The target is 5-hydroxyisourate hydrolase from Agaricomycetes.

Target sequence: MSKSPITCHVLDSSIGRPAEGVAIQLQFFEPAKAEGDPDLFTPFAKGVTNSDGRCLDLLLPHEAKEMLHPGLYKIIFRTKEYFDRSNRESFYPWVEITFDLKNPNEHYHIPLLISPFSFTTYRGS

Starting binder: GVDPDELPIQKTVLVTDDPDNPYIRILDVHAENVVSGQVLLKRAELPLEDPNPGDDELDFKIMMFFVPVIREVMVEMAAMEAERLRRLQ

A model of the two together, with the target as the first chain:
Amino acid sequence: MSKSPITCHVLDSSIGRPAEGVAIQLQFFEPAKAEGDPDLFTPFAKGVTNSDGRCLDLLLPHEAKEMLHPGLYKIIFRTKEYFDRSNRESFYPWVEITFDLKNPNEHYHIPLLISPFSFTTYRGS
Amino acid sequence: GVDPDELPIQKTVLVTDDPDNPYIRILDVHAENVVSGQVLLKRAELPLEDPNPGDDELDFKIMMFFVPVIREVMVEMAAMEAERLRRLQ
Repeated sequence: MSKSPITCHVLDSSIGRPAEGVAIQLQFFEPAKAEGDPDLFTPFAKGVTNSDGRCLDLLLPHEAKEMLHPGLYKIIFRTKEYFDRSNRESFYPWVEITFDLKNPNEHYHIPLLISPFSFTTYRGS
Repeated sequence: GVDPDELPIQKTVLVTDDPDNPYIRILDVHAENVVSGQVLLKRAELPLEDPNPGDDELDFKIMMFFVPVIREVMVEMAAMEAERLRRLQ
């Protein structure tokens, strides 16, 4: 099976282990079509991290052909709910990463390291 | 003192190849305290055993290598916050 064009990997850096069960949502940016209307980020996909902390099936390849276009996208990680399940207080209600998807035929991997009060993301060259 | 584990930090890391050594990846960390606005820039080097690891292997090595690097960043950011609070007295 071809891998999803958008994947993520979440590590709980406070304990050095994959973060299983983090809910993920994808949204796409729609600029206002008329003066006075707001710009929008519209949800179109969701998933949950597995036991390896990965979500590899956010959007299937045939869905990508229909839905992905060049533009701005946002991935949302429901991190507070994750920390709540282990009775840890946390600062961010969720984490959002906005990225520019310039070529929808390329693979985009969004890594996230989380701890109760901080997060880290990275991009390779 | 300031507890590094309770400091609200966001961090962005750029991972690049070392142009002179295929067994090294360069990690450039930009850390920001989202309350104070203080910024820390830090560079670390990730040594590799295989200069061309598979994508999943590399991702795991980077993430596990980040754990101690992040701890050092959080300790440094906590010291910066403690100094900031001292100056506000």

All structures and binding effects here are computed, and none is measured.

With binder isoleucine 62 changed to leucine, the predicted grip on the target is about the same as before. Both side chains rest against the target's Tyr122 from the binder's first helix, so this contact seems to accept either branching pattern. The starting design remains the running best.

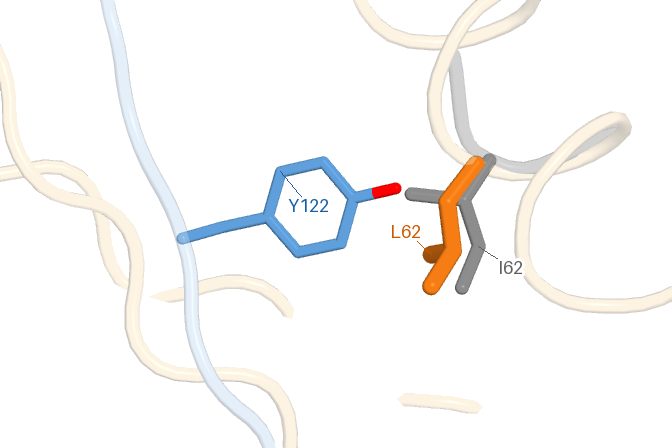
Isoleucine 62 to leucine beside target Tyr122, with the old side chain gray, the new one orange and target residues blue, as in all close-ups. Here and below, any dashes link polar atoms that lie close in one sampled model; some don't hold up in repeat predictions, and the text doesn't count them.

Once isoleucine 9 to proline is introduced, the design becomes a weaker binder in the prediction. Ile9, in the binder's first strand, makes backbone hydrogen bonds with target Phe117 and Phe119, while the variant has no reliable bound structure. Proline lacks an amide hydrogen and restricts the backbone, which probably spoils that strand pairing.

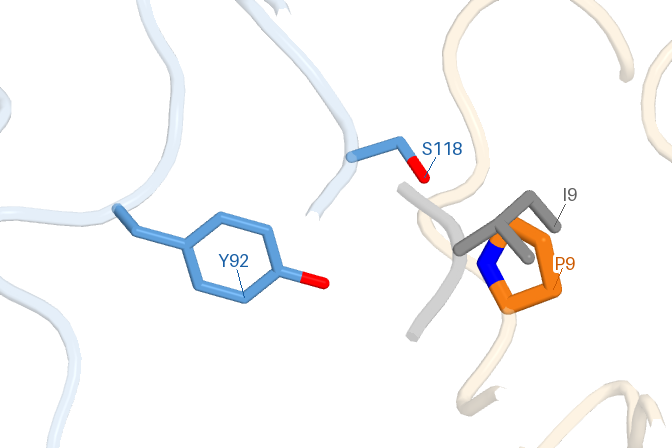
Isoleucine 9 to proline, with target Tyr92 and Ser118.

The sequence containing glutamate 6 to arginine is predicted to bind more tightly. The glutamate, in a binder loop, only grazes target Phe117. Arginine lies against that ring and forms a salt bridge with target Glu89, so the gain plausibly comes from offering an acidic neighbour the opposite charge. This variant becomes the running best.

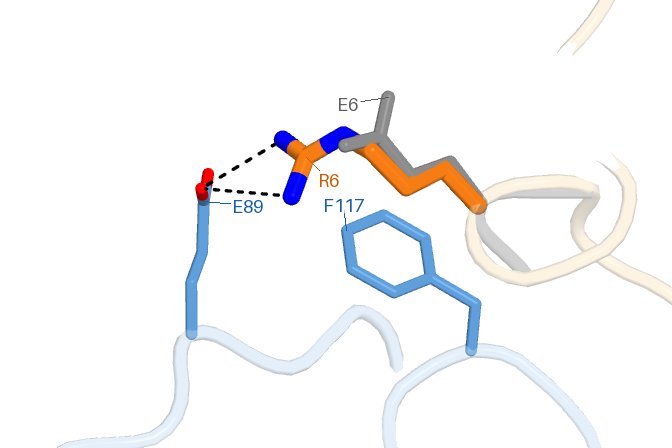
Glutamate 6 to arginine, with target Glu89 and Phe117.

The variant combining proline 8 to aspartate with isoleucine 62 to glutamine has a looser modelled grip than the running best. The binder's loop residue Pro8 normally touches target Phe91, and Ile62 touches target Tyr122; the variant cannot be placed with confidence. Both mutations put a polar group where a nonpolar one meets an aromatic ring, so either could be responsible. Neither is kept.

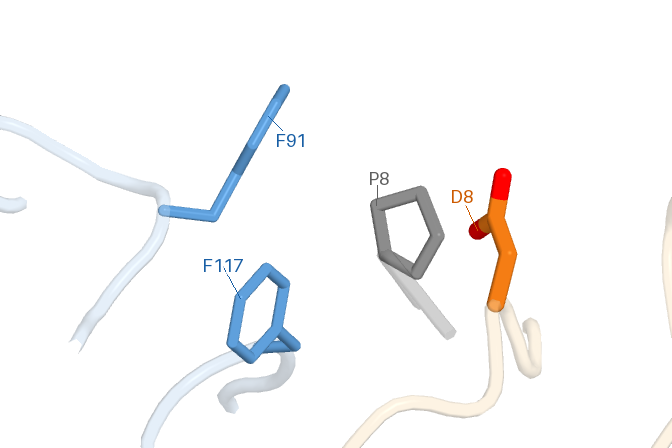
Proline 8 to aspartate, with target Phe91 and Phe117.

Once threonine 16 to glutamate and leucine 41 to glutamate are introduced, predicted binding is neither clearly tighter nor weaker. In the first strand, Glu16 makes fuller contact with target Ser125 than threonine does. Position 41, in the third strand, has no consistent target contact either way. Elsewhere, the salt bridge from binder Asp56 to target Arg54 disappears. These changes may offset each other or simply matter little, and the running best stays as it is.

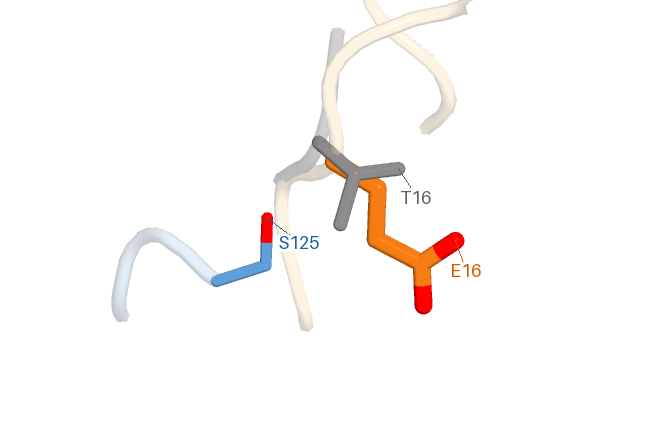
Threonine 16 to glutamate, with target Ser125.

The sequence containing phenylalanine 60 to tryptophan binds more tightly in the computation. Phe60 sits on the first helix without steadily engaging the target, whereas tryptophan reaches target His9 and Pro18. The larger indole ring probably spans a gap that the phenyl ring leaves open. Trp60 joins Arg6 in the running best.

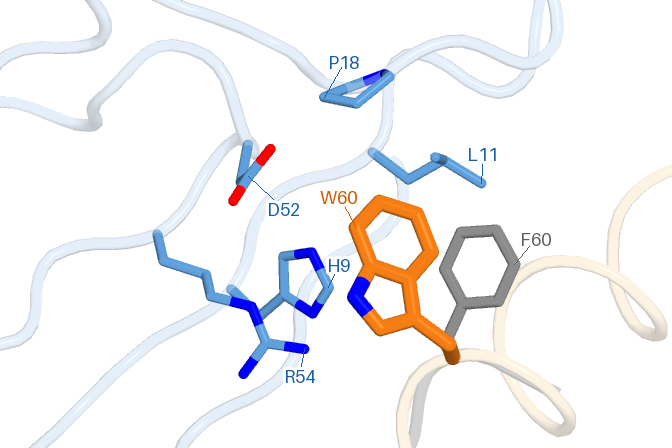
Phenylalanine 60 to tryptophan, with target His9, Leu11, Pro18, Asp52 and Arg54.

The valine 15 to aspartate variant's predicted grip is looser than before. Val15, in the first strand, leans on target Tyr122 and makes backbone hydrogen bonds with target Arg123 and Ser125. Aspartate retains only a glancing contact with Arg123. A charged residue with little preference for strands likely loses the ring contact and frays the pairing along with it.

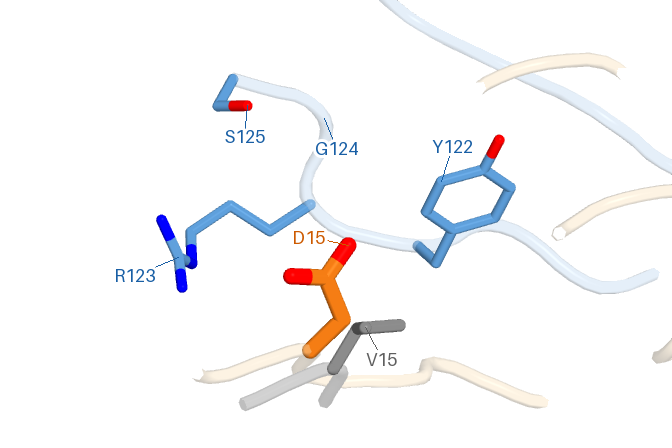
Valine 15 to aspartate, with target Tyr122, Arg123, Gly124 and Ser125.

Once leucine 14 to aspartate is introduced, the expected affinity is about unchanged. Leu14, also in the first strand, only brushes target Arg123 in the running best, and aspartate makes a salt bridge with it. The cost of taking water away from both charges may cancel their attraction, as often happens at a protein surface. Leucine stays.

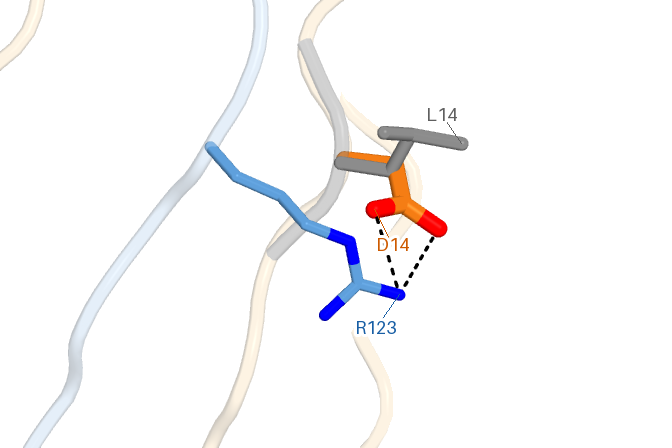
Leucine 14 to aspartate, with target Arg123.

The sequence containing methionine 63 to isoleucine is predicted to bind more loosely. From the first helix, Met63 reaches target His9, Val10, Leu11, Leu113 and Tyr122, and isoleucine gives up Val10 and Leu113. Its binder neighbours Asp59, Trp60 and Met64 also lose their packing against target His9, Pro18 and Leu11, respectively. The long, flexible methionine seems to seat the helix in a way that a shorter, branched side chain cannot.

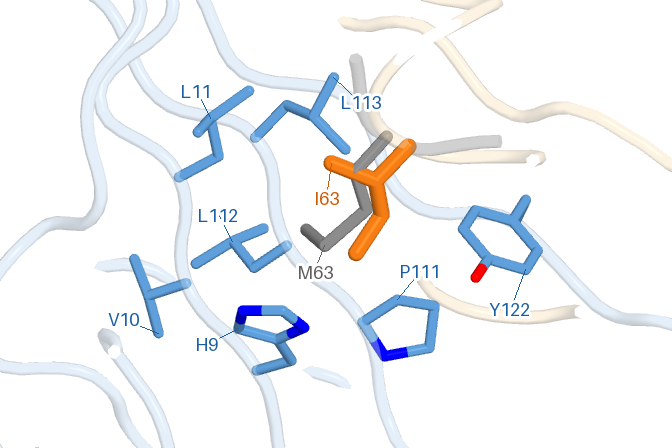
Methionine 63 to isoleucine, with target residues including His9, Val10, Leu11, Leu113 and Tyr122.

With isoleucine 9 to leucine and glutamine 38 to valine together, the modelled grip is far looser. In the running best, Ile9 pairs with the backbone of target Phe117 and Phe119, while Gln38, in the binder's third strand, has no lasting target contact. The variant yields no trustworthy complex, so the contacts do not explain the drop or show which mutation causes it. The pair is discarded.

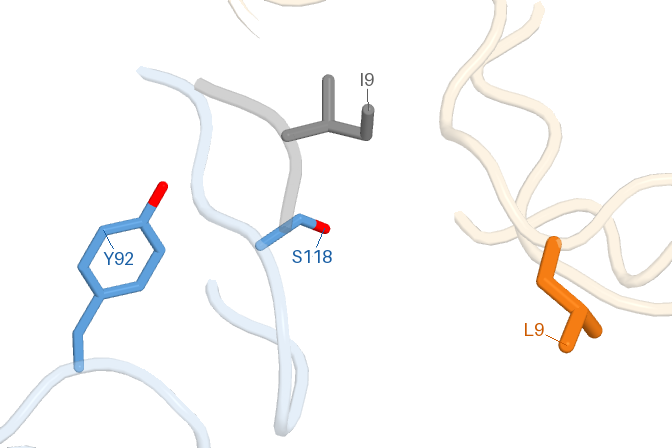
Isoleucine 9 to leucine, with the variant overlaid on the earlier design's pose near target Tyr92 and Ser118.

Once valine 13 to tyrosine is introduced, the design is expected to be a much weaker binder. Val13 lies in the middle of the paired strand, bonding to the backbone of target Thr121 and Arg123 and touching target Tyr122. With tyrosine, no convincing bound arrangement emerges. The bulky ring may not fit where the two backbones must stay close.

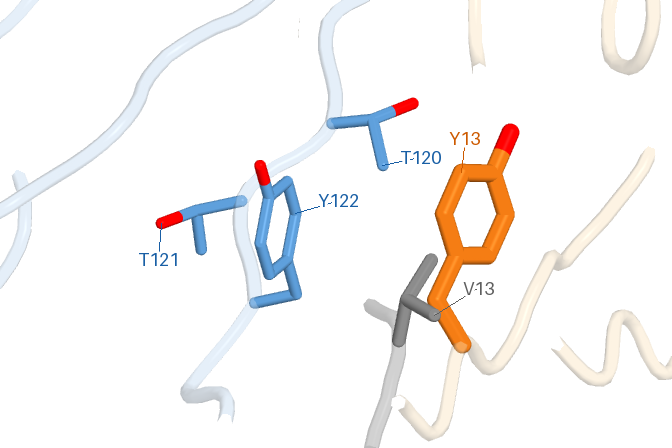
Valine 13 to tyrosine, with target Thr120, Thr121 and Tyr122.

The sequence containing valine 15 to alanine binds more loosely in the prediction. Alanine keeps the backbone bond to target Arg123 but loses the one to Ser125 and the contact with Tyr122. A new contact between binder Leu58 and target Ser125 does not make up for this. Since aspartate also falls short here, valine's nonpolar bulk and preference for strands are the likely assets.

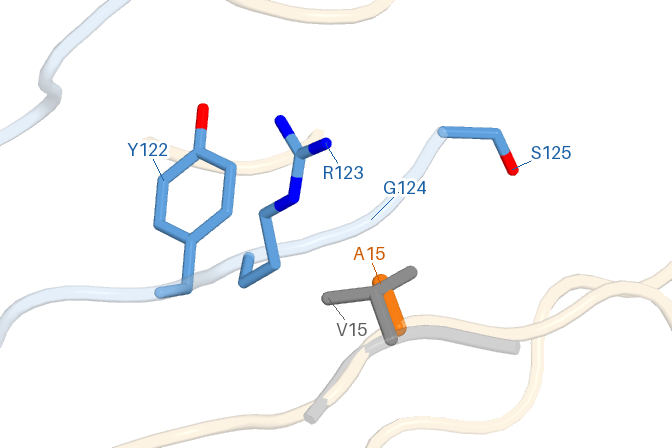
Valine 15 to alanine, with target Tyr122, Arg123, Gly124 and Ser125.

The lysine 11 to methionine variant's predicted grip is far tighter than before. Lys11, in the first strand, hydrogen bonds to target Ser118 and Thr120. Methionine gives up those bonds but still lies against Thr120 and keeps the backbone pairing with target Phe119 and Thr121. A likely reason for the gain is that it fills similar space without partly burying a charge.

The surrounding interface shifts too. Binder Ile9 and Asp59 gain hydrogen bonds involving backbone atoms with target Tyr92 and Tyr122, respectively, and binder Met63 trades target Val10 for Pro111. Packing is lost between Asp59 and target His9, and between binder Met74 and target Ser118. Met11 is carried forward.

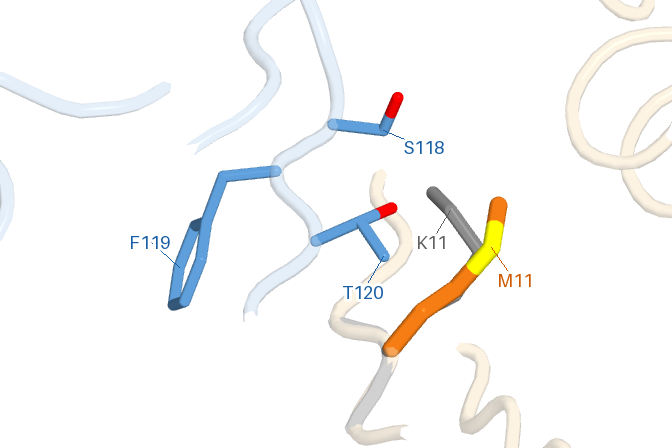
Lysine 11 to methionine, with target Ser118, Phe119 and Thr120.

Once methionine 11 to arginine and aspartate 17 to arginine are introduced, computed binding weakens. Arg11 restores the hydrogen bonds to target Ser118 and Thr120, while position 17, further along the strand, has no stable target contact before or after. Binder Val15 and Arg25 gain contacts at the target's C-terminus, but Asp59 loses its backbone bond with target Tyr122 and binder Ile70 leaves target Thr120. The result fits a penalty for charge at position 11, though the second mutation prevents a firm assignment. Neither is kept.

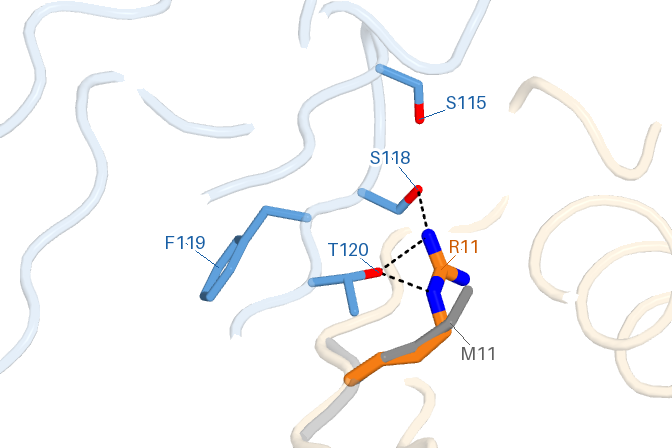
Methionine 11 to arginine, with target Ser115, Ser118, Phe119 and Thr120.

The sequence containing isoleucine 9 to leucine and phenylalanine 66 to leucine is predicted to bind more tightly. Leu9 preserves the backbone bonds to target Tyr92, Phe117 and Phe119 and adds contact with Ser118. On the helix, Leu66 touches target Leu113 as well as Tyr122, where phenylalanine in the running best meets only Tyr122. Binder Val67 also reaches target Ser13, perhaps because the helix settles closer. Neither mutation can be credited alone, but Leu9 is evidently tolerated in this setting, despite the earlier result alongside Val38. Both enter the running best.

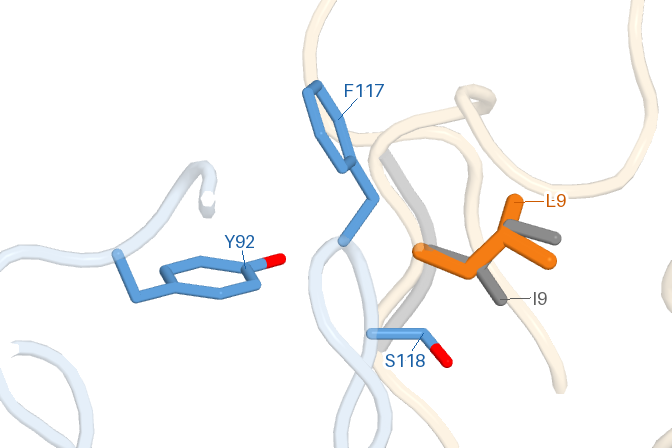
Isoleucine 9 to leucine, with target Tyr92, Phe117 and Ser118.

The valine 13 to glutamine variant's modelled grip is looser than that of the running best. Glutamine keeps the backbone bonds to target Thr121 and Arg123 and the Tyr122 contact, and even adds Thr120, so the contacts do not account for the loss. Taken with the tyrosine result, it suggests that this position prefers a compact, nonpolar side chain.

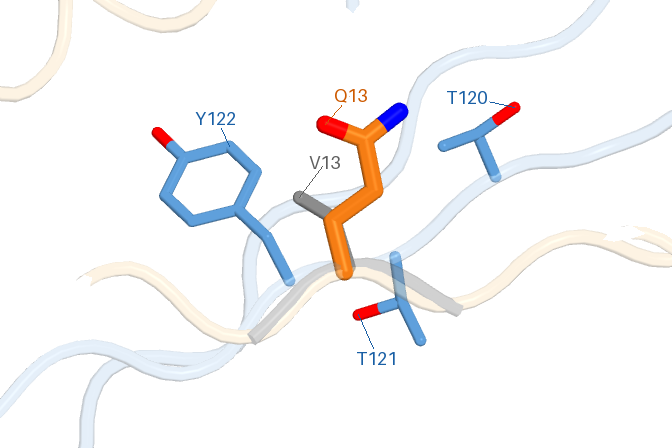
Valine 13 to glutamine, with target Thr120, Thr121 and Tyr122.

The best design overall carries Arg6, Leu9, Met11, Trp60 and Leu66. It is predicted to bind far better than the start, with a confidently modelled interface.

Final binder: GVDPDRLPLQMTVLVTDDPDNPYIRILDVHAENVVSGQVLLKRAELPLEDPNPGDDELDWKIMMFLVPVIREVMVEMAAMEAERLRRLQ

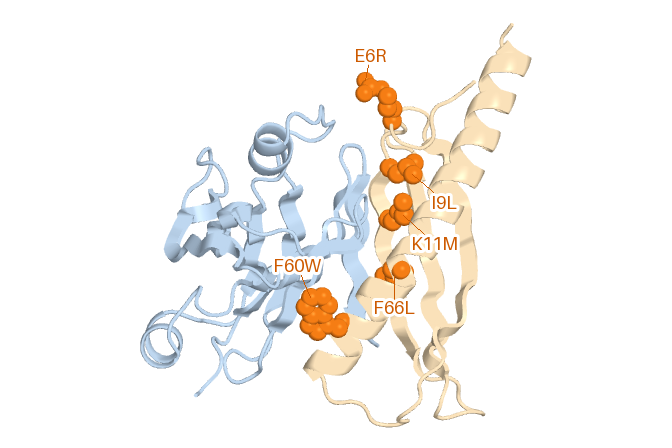
The whole final complex, with the target pale blue, the binder pale orange and side chains that differ from the start as orange spheres.

For this target, the predictions favor a binder strand whose positions 9, 11, 13 and 15 pair with the target backbone from Phe117 to Ser125. That means leucine or isoleucine at 9, an uncharged methionine at 11, and valines at 13 and 15. Next to the strand, they favor a helix that covers target His9, Leu11, Pro18, Leu113 and Tyr122 with nonpolar side chains: a large aromatic at 60, isoleucine or leucine at 62, methionine at 63 and, at least alongside Leu9, leucine at 66. Polar contacts complete the interface, with binder Arg6 meeting target Glu89, Asp56 meeting target Lys3 and Arg54, and Asp59 bonding to target His9, His109 and Tyr122.

The predictions argue against proline in the paired strand, a bulky or polar residue at 13, a smaller or acidic one at 15, a shorter branched one at 63, and probably a positive charge at 11. An added salt bridge or hydrogen bond does not by itself improve predicted binding, so give priority to intact strand pairing and well-fitted nonpolar contacts.